Student: The target is a DUF4180 domain-containing protein from Oscillospiraceae: MVNIEIKENVAIVRPARPIADSKDALDVIHSVRFQTGRNNMLLERGAFVPEMFDLSTGVVTQVLKAFVDEKMRLAIVGDLYDCYQSSMRDVIFTCNRSNQVSFWETEAEGLAWLNKR

The starting minibinder is: SKILDEDEQFELSLLAIQFFGGTNPEAMDILLKAIDEGKSADEIIELVKENDDPESPNSKKYMKIVRSL

Folding the sequences together gives this model.
Amino acid sequence: MVNIEIKENVAIVRPARPIADSKDALDVIHSVRFQTGRNNMLLERGAFVPEMFDLSTGVVTQVLKAFVDEKMRLAIVGDLYDCYQSSMRDVIFTCNRSNQVSFWETEAEGLAWLNKR
Amino acid sequence: SKILDEDEQFELSLLAIQFFGGTNPEAMDILLKAIDEGKSADEIIELVKENDDPESPNSKKYMKIVRSL
């Protein structure tokens, strides 16, 4: 079960439990698409297990691959201070240059990016 | 040699950061640049061999994924 709020063409999603792997990501993606028809999703950092933000675990790579493969544009929002102190900084820079996935500190920034299409 | 589509390029960029960013940031930078330039799968494999130990677990994993695309 997922909690979904719609703002314009974006589904703002709060999963019932943290996303920990590609299967969890696919379950959320398919549920949101089925319920809302939206292809733009905003998730808070807290929607993911902490291991998502430790690049050595590989969680971020498999989770983001699921979103890209399913053509679900994703903005992740939350405090990024620790990410900029680690190799996650390069992931954020790579994602934010793309049209597929992005990281922002605030919901407003994430919504603005998703709506720019 | 296979030309990578946008989704494959994105995946390989994340994996380059994951597998090389901590141990060999010079190799990571070379791979990211090559992917951005549209290098083929075979060219990316050769860059791994030229810029990192091809027998390391991370090099082997990266090249295996590139070959599977």
């Amino acid at each position: 079960m997922v909690n979904i709020e719609i703002k314009e063409n974006v589904a703002i999603v709060r999963p019932a439990r943290p996303i920990a792997d590609s299967k969890d990501a696919l379950d959320v993606i398919h549920s949101v698409r089925f319920q809302t028809g939206r292809n733009n999703m905003l998730l808070e950092r807290g929607a993911f297990v902490p291991e998502m933000f430790d690049l050595s675990t590989g969680v971020v790579t498999q989770v983001l691959k699921a979103f890209v493969d399913e053509k679900m544009r994703l903005a992740i929002v939350g405090d990024l201070y620790d990410c900029y102190q680690s190799s996650m900084r390069d992931v954020i820079f790579t994602c934010n240059r793309s049209n597929q996935v992005s990281f922002w500190e605030t919901e407003a920034e994430g919504l603005a990016w998703l709506n720019k299409r | 040699s296979k030309i990578l589509d946008e989704d494959e390029q994105f995946e390989l960029s994340l994996l380059a950061i994951q597998f090389f960013g901590g141990t060999n940031p010079e190799a990571m930078d070379i791979l990211l640049k090559a992917i951005d330039e549209g290098k083929s799968a075979d060219e990316i494999i050769e860059l791994v061999k030229e810029n990192d130990d091809p027998e390391s677990p991370n090099s082997k994993k990266y090249m295996k994924i590139v070959r599977s695309l």

Tutor: Every structure and outcome here is computed rather than measured.

Student: Ser13, in the binder's first helix, only grazes target Thr94. Would you expect p.Ser13Lys to destabilise the complex?

Tutor: No, the complex is predicted to be stabilised. Lys13 rests against Thr94, probably because its longer side chain spans a gap that serine cannot. This design becomes the parent sequence, the best so far and the base for further edits.

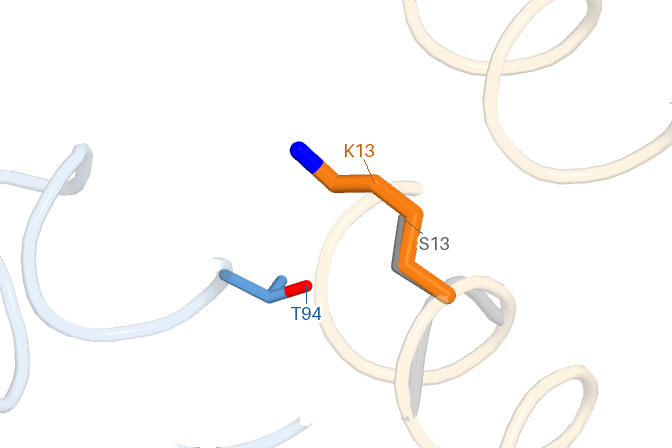
Close-up of p.Ser13Lys near target Thr94, with the old side chain gray, the new one orange and the target's residues blue. These views use one predicted model apiece and draw its polar contacts as dashes; the text counts only contacts that most of the models share.

Student: Ile17, on the same helix, contacts target Leu55, Asp90 and Val91. Should p.Ile17Val be considered a gain-of-binding variant?

Tutor: No, it is predicted to lose binding, so Ile17 stays. Val17 keeps only Asp90. One carbon smaller, it seems less able to fill this largely hydrophobic site.

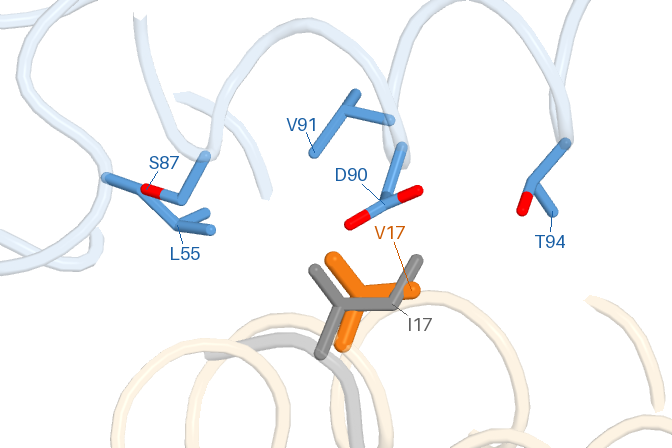
The p.Ile17Val edit near target Leu55, Asp90 and Val91.

Student: Along that helix, Glu11 meets target Lys65, Leu14 meets target Thr61 and Leu64, and Ile17 keeps its three partners. How's binding affected by p.Glu11Lys/p.Leu14Glu/p.Ile17Met?

Tutor: Very negatively, in the prediction, and the edits are dropped. No reliable pose emerges. A charge at hydrophobic position 14, or a lysine facing Lys65, could be responsible, but the effects can't be separated.

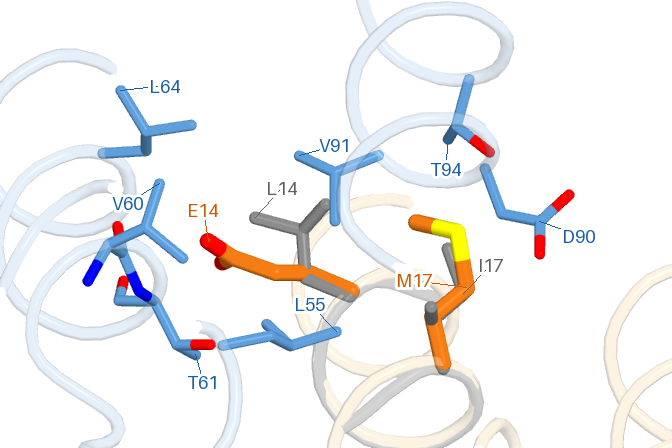
The p.Leu14Glu/p.Ile17Met edits laid onto the parent's pose, near target Thr61, Leu64 and Val91.

Student: First-helix Asp7 touches target Val68, salt-bridges to Lys71 and hydrogen-bonds to Gln100, with the target's like-charged Asp69 nearby. Binder Lys13 and Ile17 sit as before. Evaluate p.Asp7Pro/p.Lys13Tyr/p.Ile17Val against the parent sequence.

Tutor: It is expected to underperform badly, so the parent sequence stands. Pro7 keeps only Val68, Tyr13 finds no lasting partner, and Val17 touches target Asp90, Val91 and Thr94. Losing Asp7's polar bonds may add to the cost already seen for valine.

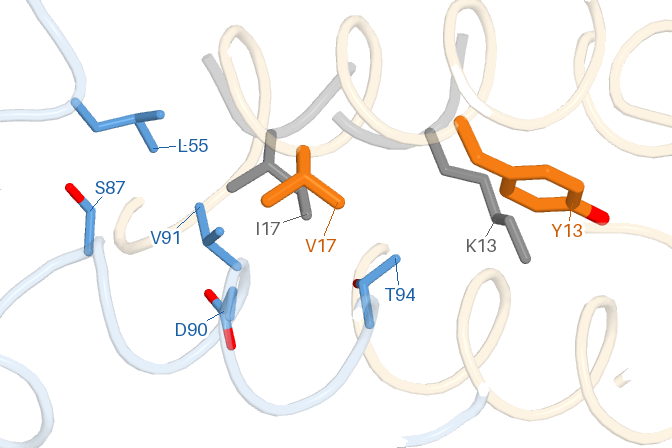
The p.Lys13Tyr/p.Ile17Val edits near target Asp90, Val91 and Thr94.

Student: Binder Leu4, in a loop, has no steady partner, first-helix Glu6 brushes target Gln100, and second-helix Met28 lies against target Asp90. Would p.Leu4Phe/p.Glu6Arg/p.Met28Lys bind any differently from the parent sequence?

Tutor: Yes, more strongly by prediction, and all three edits carry forward. Lys28 stays against Asp90 and adds a salt bridge, while Phe4 and Arg6 make no stable contact and binder Asp7 loses its hydrogen bond. The new charge pair is a plausible cause, though it is never tested alone.

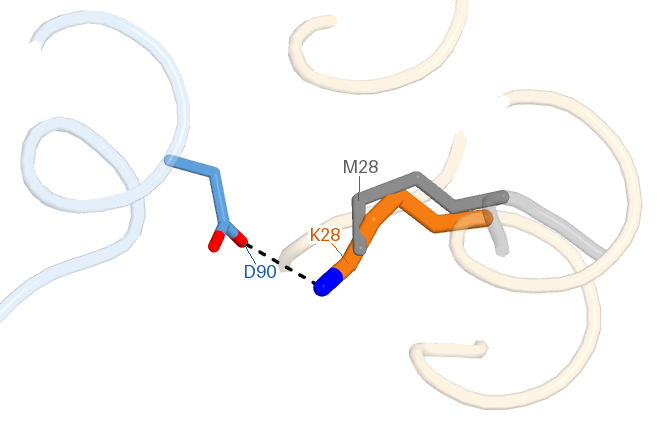
The p.Met28Lys edit beside target Asp90.

Student: Binder Asp7 now engages target Val68 and Lys71, Leu14 touches target Thr61, Leu64 and Val91, and Ile17 keeps its patch. Would you expect p.Asp7Tyr/p.Leu14Asp/p.Ile17Leu to destabilise the complex?

Tutor: Yes, severe destabilisation is predicted, and nothing is kept. The binder can't be placed with confidence. Burying aspartate among hydrophobic groups is generally costly, and tyrosine cannot form a salt bridge, so either may contribute.

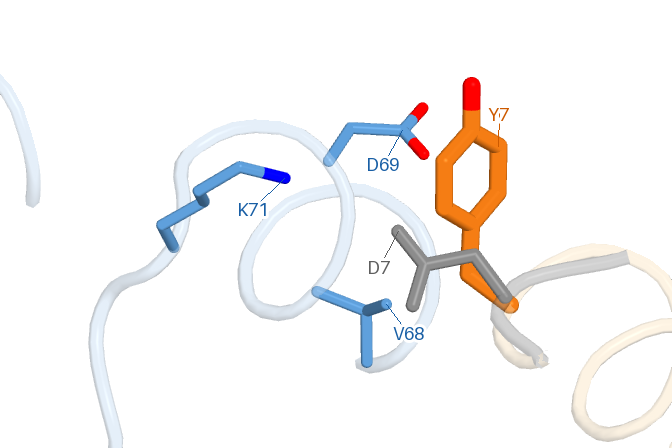
The p.Asp7Tyr edit laid onto the parent's pose, near target Val68, Asp69 and Lys71.

Student: First-helix Gln18 leans on target Leu55 and hydrogen-bonds to target Thr61. Is p.Gln18Leu a gain-of-binding variant?

Tutor: No, it loses a great deal of predicted binding, so Gln18 stays. Leu18 touches Thr61 without the hydrogen bond. The pose shifts, separating binder Asp7 from target Val68 and Lys71 and bringing binder Glu11 near the target's negative Asp69. This suggests glutamine helps hold the whole helix in position.

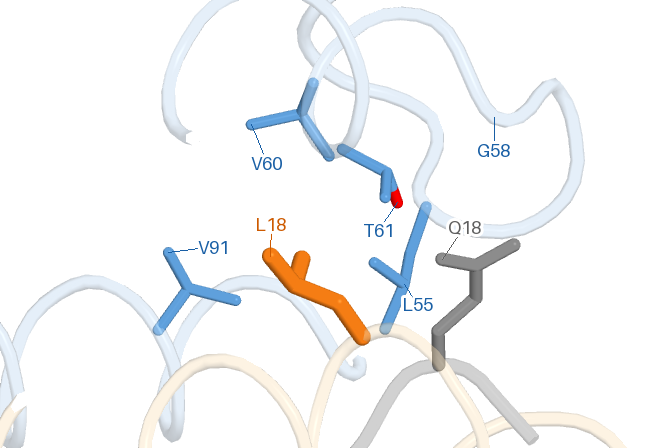
The p.Gln18Leu edit near target Leu55 and Thr61.

Student: First-helix Phe10 contacts target Val68 and Cys95, and Glu11 contacts target Lys65. How's binding affected by p.Phe10Leu/p.Glu11Tyr?

Tutor: Positively, as modelled, making this the parent sequence. Leu10 lies against target Ser98 and Gln100, and Tyr11 against Lys65. Binder Leu14 trades target Thr61 for Thr94 and Cys95, while binder Gln18 fits more snugly against Thr61. A smaller residue at 10 may let the helix settle, but neither edit can take sole credit.

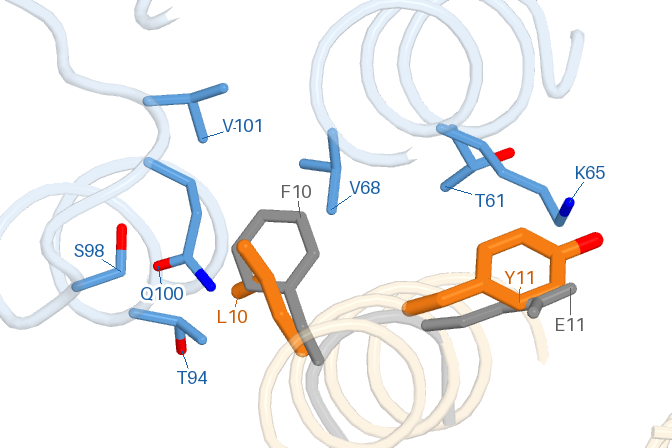
The p.Phe10Leu/p.Glu11Tyr edits near target Lys65, Val68, Ser98 and Gln100.

Student: Binder Asp7 now engages target Val68, Lys71 and Gln100; Leu14 nestles among target Leu64, Val91, Thr94 and Cys95; and Gln18 meets target Leu55 and Thr61. Evaluate p.Asp7Glu/p.Leu14Ala/p.Gln18Glu against the parent sequence.

Tutor: It is predicted to underperform by a wide margin and is discarded. Glu7 keeps the salt bridge and Glu18 the hydrogen bond, but Ala14 merely skims Thr61 and Leu64. Emptying leucine's hydrophobic site is one plausible cause, although the new charge at 18 may also hurt.

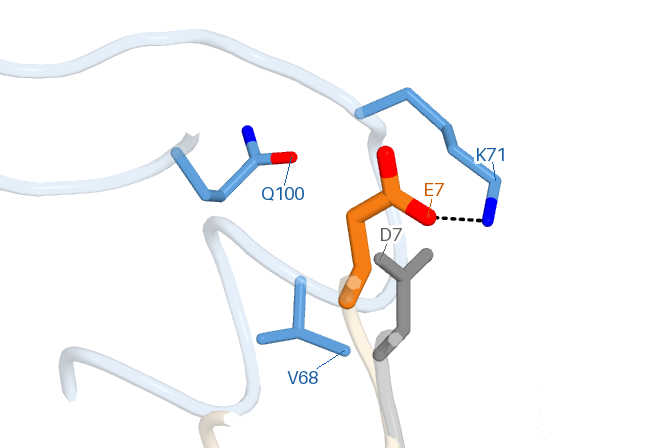
The p.Asp7Glu edit near target Val68, Lys71 and Gln100.

Student: Binder Arg6 now touches target Gln100, Lys13 lies on target Thr94 near the target's positive Arg97, and Gln18 still bonds to target Thr61. Would p.Arg6Phe/p.Lys13Phe/p.Gln18Asn bind any differently?

Tutor: Yes, far more weakly by prediction, so the parent sequence remains. There is no trustworthy pose to explain why. Asparagine may be too short to bond as glutamine does, but the phenylalanines could matter too.

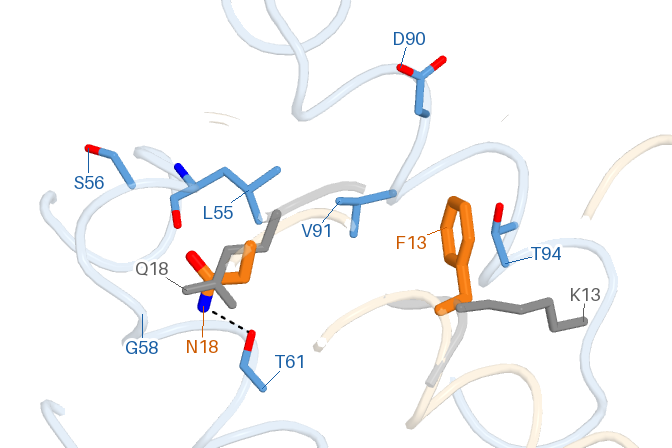
The p.Lys13Phe/p.Gln18Asn edits near target Leu55, Thr61 and Thr94.

Student: Binder Tyr11 rests on target Lys65. Would you expect p.Tyr11Phe to destabilise the complex?

Tutor: No, predicted stability is about the same, and Tyr11 is retained. Phe11 touches Lys65 and target Thr61, while binder Gln18 loses some packing there. Tyrosine's hydroxyl appears dispensable, since either ring can lie along lysine's carbon chain.

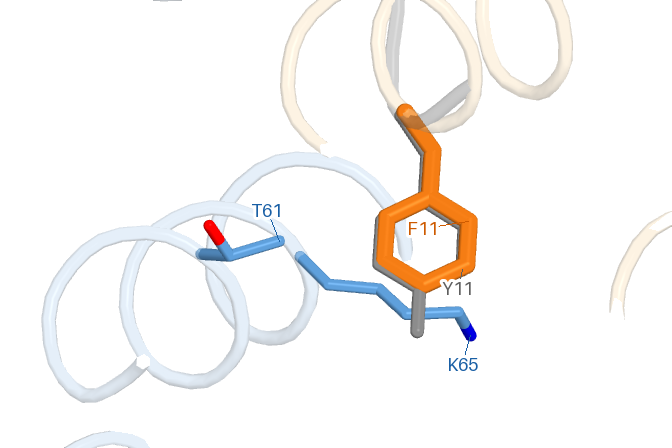
The p.Tyr11Phe edit near target Thr61 and Lys65.

Student: Binder Arg6 and Leu10 share target Gln100, Leu10 also meets target Ser98, and Lys13 meets target Thr94. Should p.Arg6Lys/p.Leu10Asn/p.Lys13Arg count as gain-of-binding?

Tutor: No, it is computed to lose binding and isn't adopted. Arg13 keeps Thr94, but Lys6 disengages and Asn10 only grazes target Thr94, Cys95 and Ser98. Binder Asp7 loses its salt bridge, and Leu14 loses target Leu64. A small polar residue at 10 may seat the helix less well.

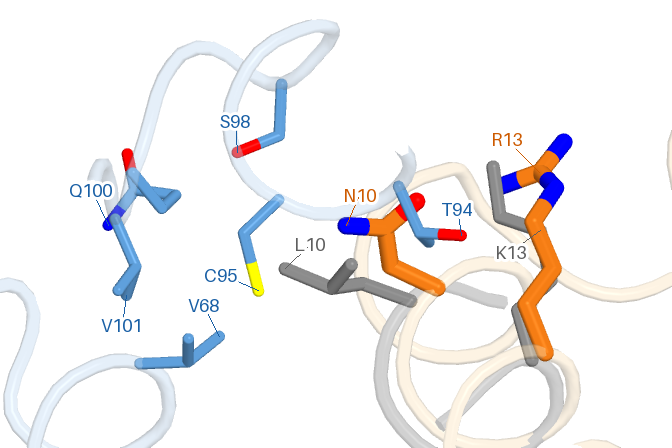
The p.Leu10Asn/p.Lys13Arg edits near target Thr94, Cys95, Ser98 and Gln100.

Student: In the binder's first helix, Lys13 contacts target Thr94 and Leu15 contacts target Thr61. How's binding affected by p.Lys13Gly/p.Leu15Val?

Tutor: Negatively, according to the prediction, so neither is kept. Val15 still reaches Thr61, but Gly13 has no lasting contact. Both new residues also favor helices less than the old ones, which could add to the loss.

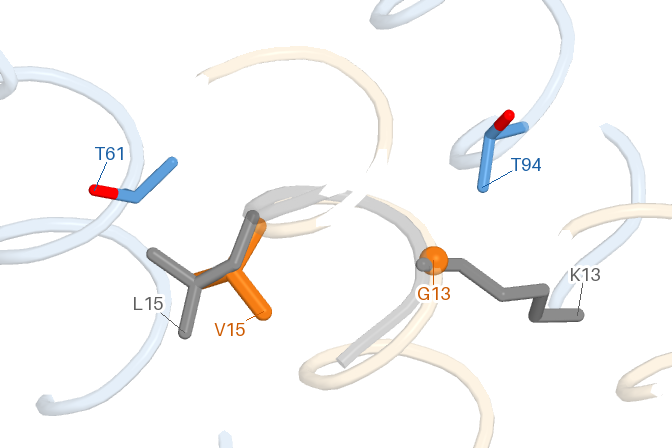
The p.Lys13Gly/p.Leu15Val edits near target Thr61 and Thr94.

Student: Binder Leu10 sits against target Ser98 and Gln100, and second-helix Lys28 pairs with target Asp90. Evaluate p.Leu10Lys/p.Lys28Ile against the parent sequence.

Tutor: It is expected to fall far short, and both edits are dropped. No dependable pose is found. Isoleucine cannot form the salt bridge, and lysine puts a charge where leucine fitted, so either or both may be responsible.

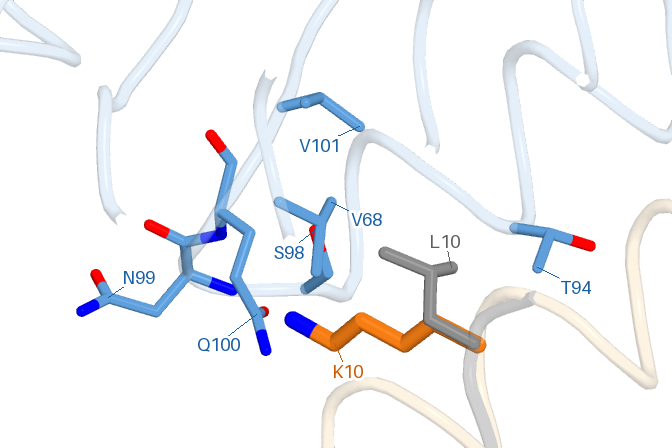
The p.Leu10Lys edit laid onto the parent's pose, near target Val68, Ser98 and Gln100.

Student: Binder Arg6 touches target Gln100, and second-helix Asp36 salt-bridges to target Arg97. Would p.Arg6Glu/p.Asp36Ser bind any differently?

Tutor: No, essentially no differently as modelled, and the parent sequence stays. Neither new residue holds a target contact, so those two interactions seem to contribute little.

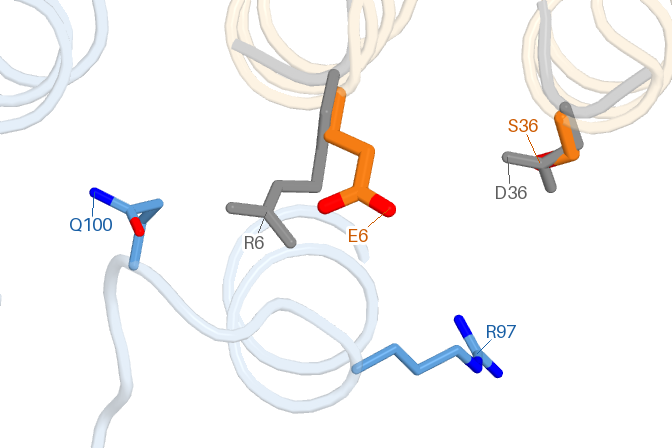
The p.Arg6Glu/p.Asp36Ser edits near target Arg97 and Gln100.

Student: Binder Ile17 still lies against target Leu55, Asp90 and Val91. Would you expect p.Ile17Leu to destabilise the complex?

Tutor: No, computed stability stays about level, and Ile17 is kept. Leu17 holds Asp90 and Val91 but not Leu55. Binder Leu14 loses target Val91 and Thr94, and binder Asp36 loses its salt bridge, so the contacts alone don't explain the tie. Leucine has isoleucine's bulk, which valine lacks, and that may matter more than exact shape.

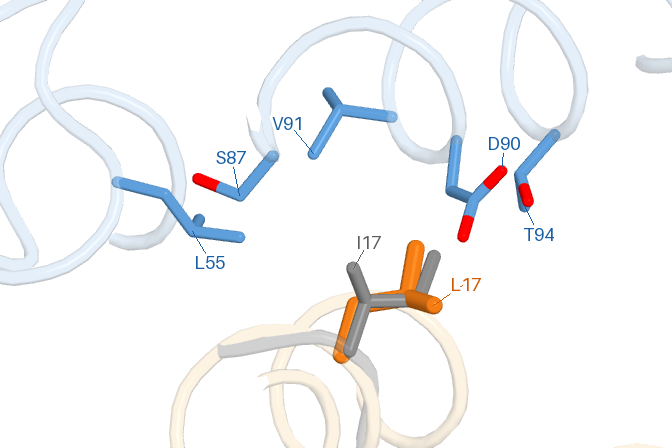
The p.Ile17Leu edit near target Leu55, Asp90 and Val91.

Student: Binder Tyr11 rests on target Lys65, Ile17 fills its usual site, and Lys28 pairs with target Asp90. Is p.Tyr11Lys/p.Ile17Glu/p.Lys28Tyr a gain-of-binding variant?

Tutor: No, a large loss of binding is predicted, and it is set aside. The binder moves: Lys11 salt-bridges to target Asp69, Glu17 touches target Leu55 and hydrogen-bonds to Thr61, and Tyr28 only brushes Leu55. Binder Asp7 leaves target Val68 and Lys71. Placing an acid near Asp90 while removing its lysine partner may push the binder out of position.

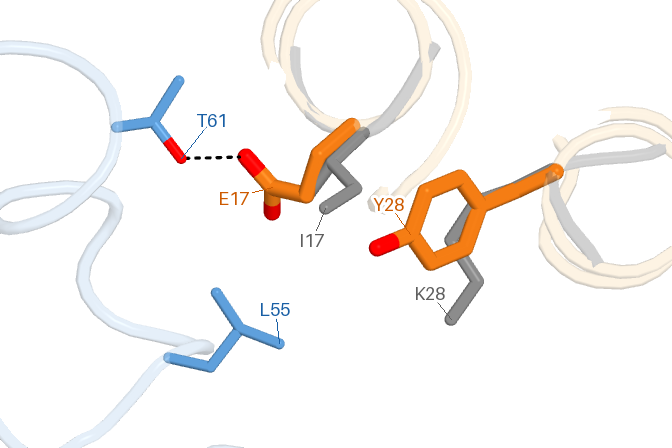
The p.Ile17Glu/p.Lys28Tyr edits near target Leu55 and Thr61, with the old binder laid onto the new pose.

Student: Binder Asp7 engages target Val68, Lys71 and Gln100, Leu10 meets target Ser98 and Gln100, and Tyr11 meets target Lys65. How's binding affected by p.Asp7Gln/p.Leu10Phe/p.Tyr11Leu?

Tutor: Negatively, in the prediction, so the edits aren't kept. Gln7 touches Val68 and hydrogen-bonds to its backbone, but the salt bridge is gone. Phe10 contacts target Val68, Cys95 and Val101, and Leu11 keeps Lys65. Binder Leu14 swaps target Thr94 and Cys95 back for Thr61, which fits the idea that phenylalanine at 10 seats the helix differently, though any of the three edits could contribute.

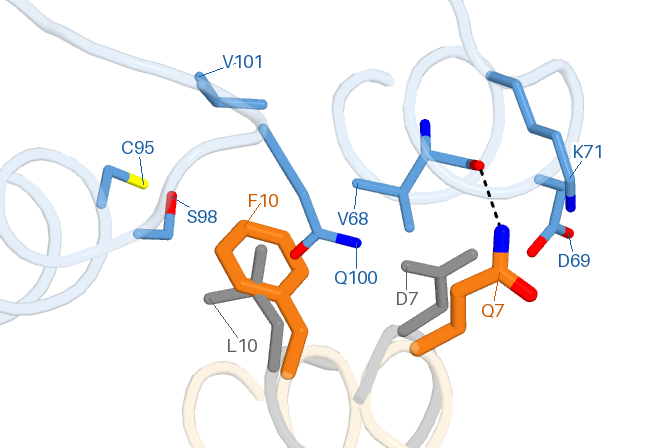
The p.Asp7Gln/p.Leu10Phe edits near target Val68, Lys71, Cys95 and Val101.

Student: Which design is best overall?

Tutor: The one carrying p.Leu4Phe/p.Glu6Arg/p.Phe10Leu/p.Glu11Tyr/p.Ser13Lys/p.Met28Lys. It is predicted to be far better than the start, with a confidently modelled interface. Its sequence is: SKIFDRDEQLYLKLLAIQFFGGTNPEAKDILLKAIDEGKSADEIIELVKENDDPESPNSKKYMKIVRSL

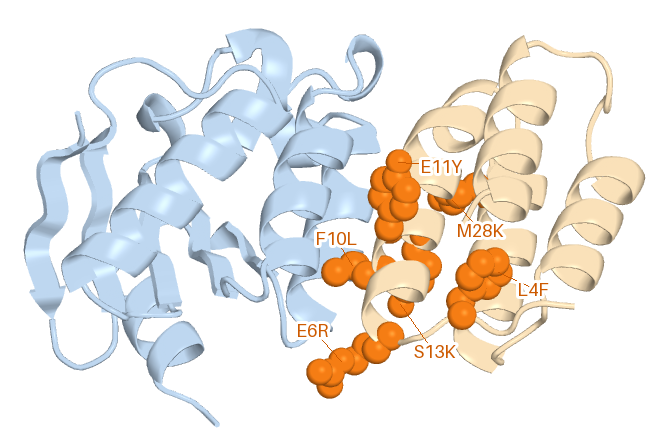
The whole final complex, with the target pale blue, the binder pale orange and the side chains that differ from the start as orange spheres.

Student: What does this target want from a binder?

Tutor: The predictions favor a first helix with a hydrophobic center: leucine at 14 among target Leu64, Val91, Thr94 and Cys95, and isoleucine or leucine at 17. Polar anchors flank it, with binder Gln18 bonding to target Thr61 and binder Asp7 pairing with target Lys71. They also favor lysine at 13 against target Thr94 and, on evidence from combined edits, leucine at 10, an aromatic ring at 11 along target Lys65, and second-helix lysine at 28 opposite target Asp90. Binder positions 6 and 36 look tolerant.

They disfavor valine at 17 and especially leucine at 18. Designs with an acid or alanine at 14, an acid at 17, a polar or charged residue at 10, or no acid at 7 also fare worse, though always with other edits alongside.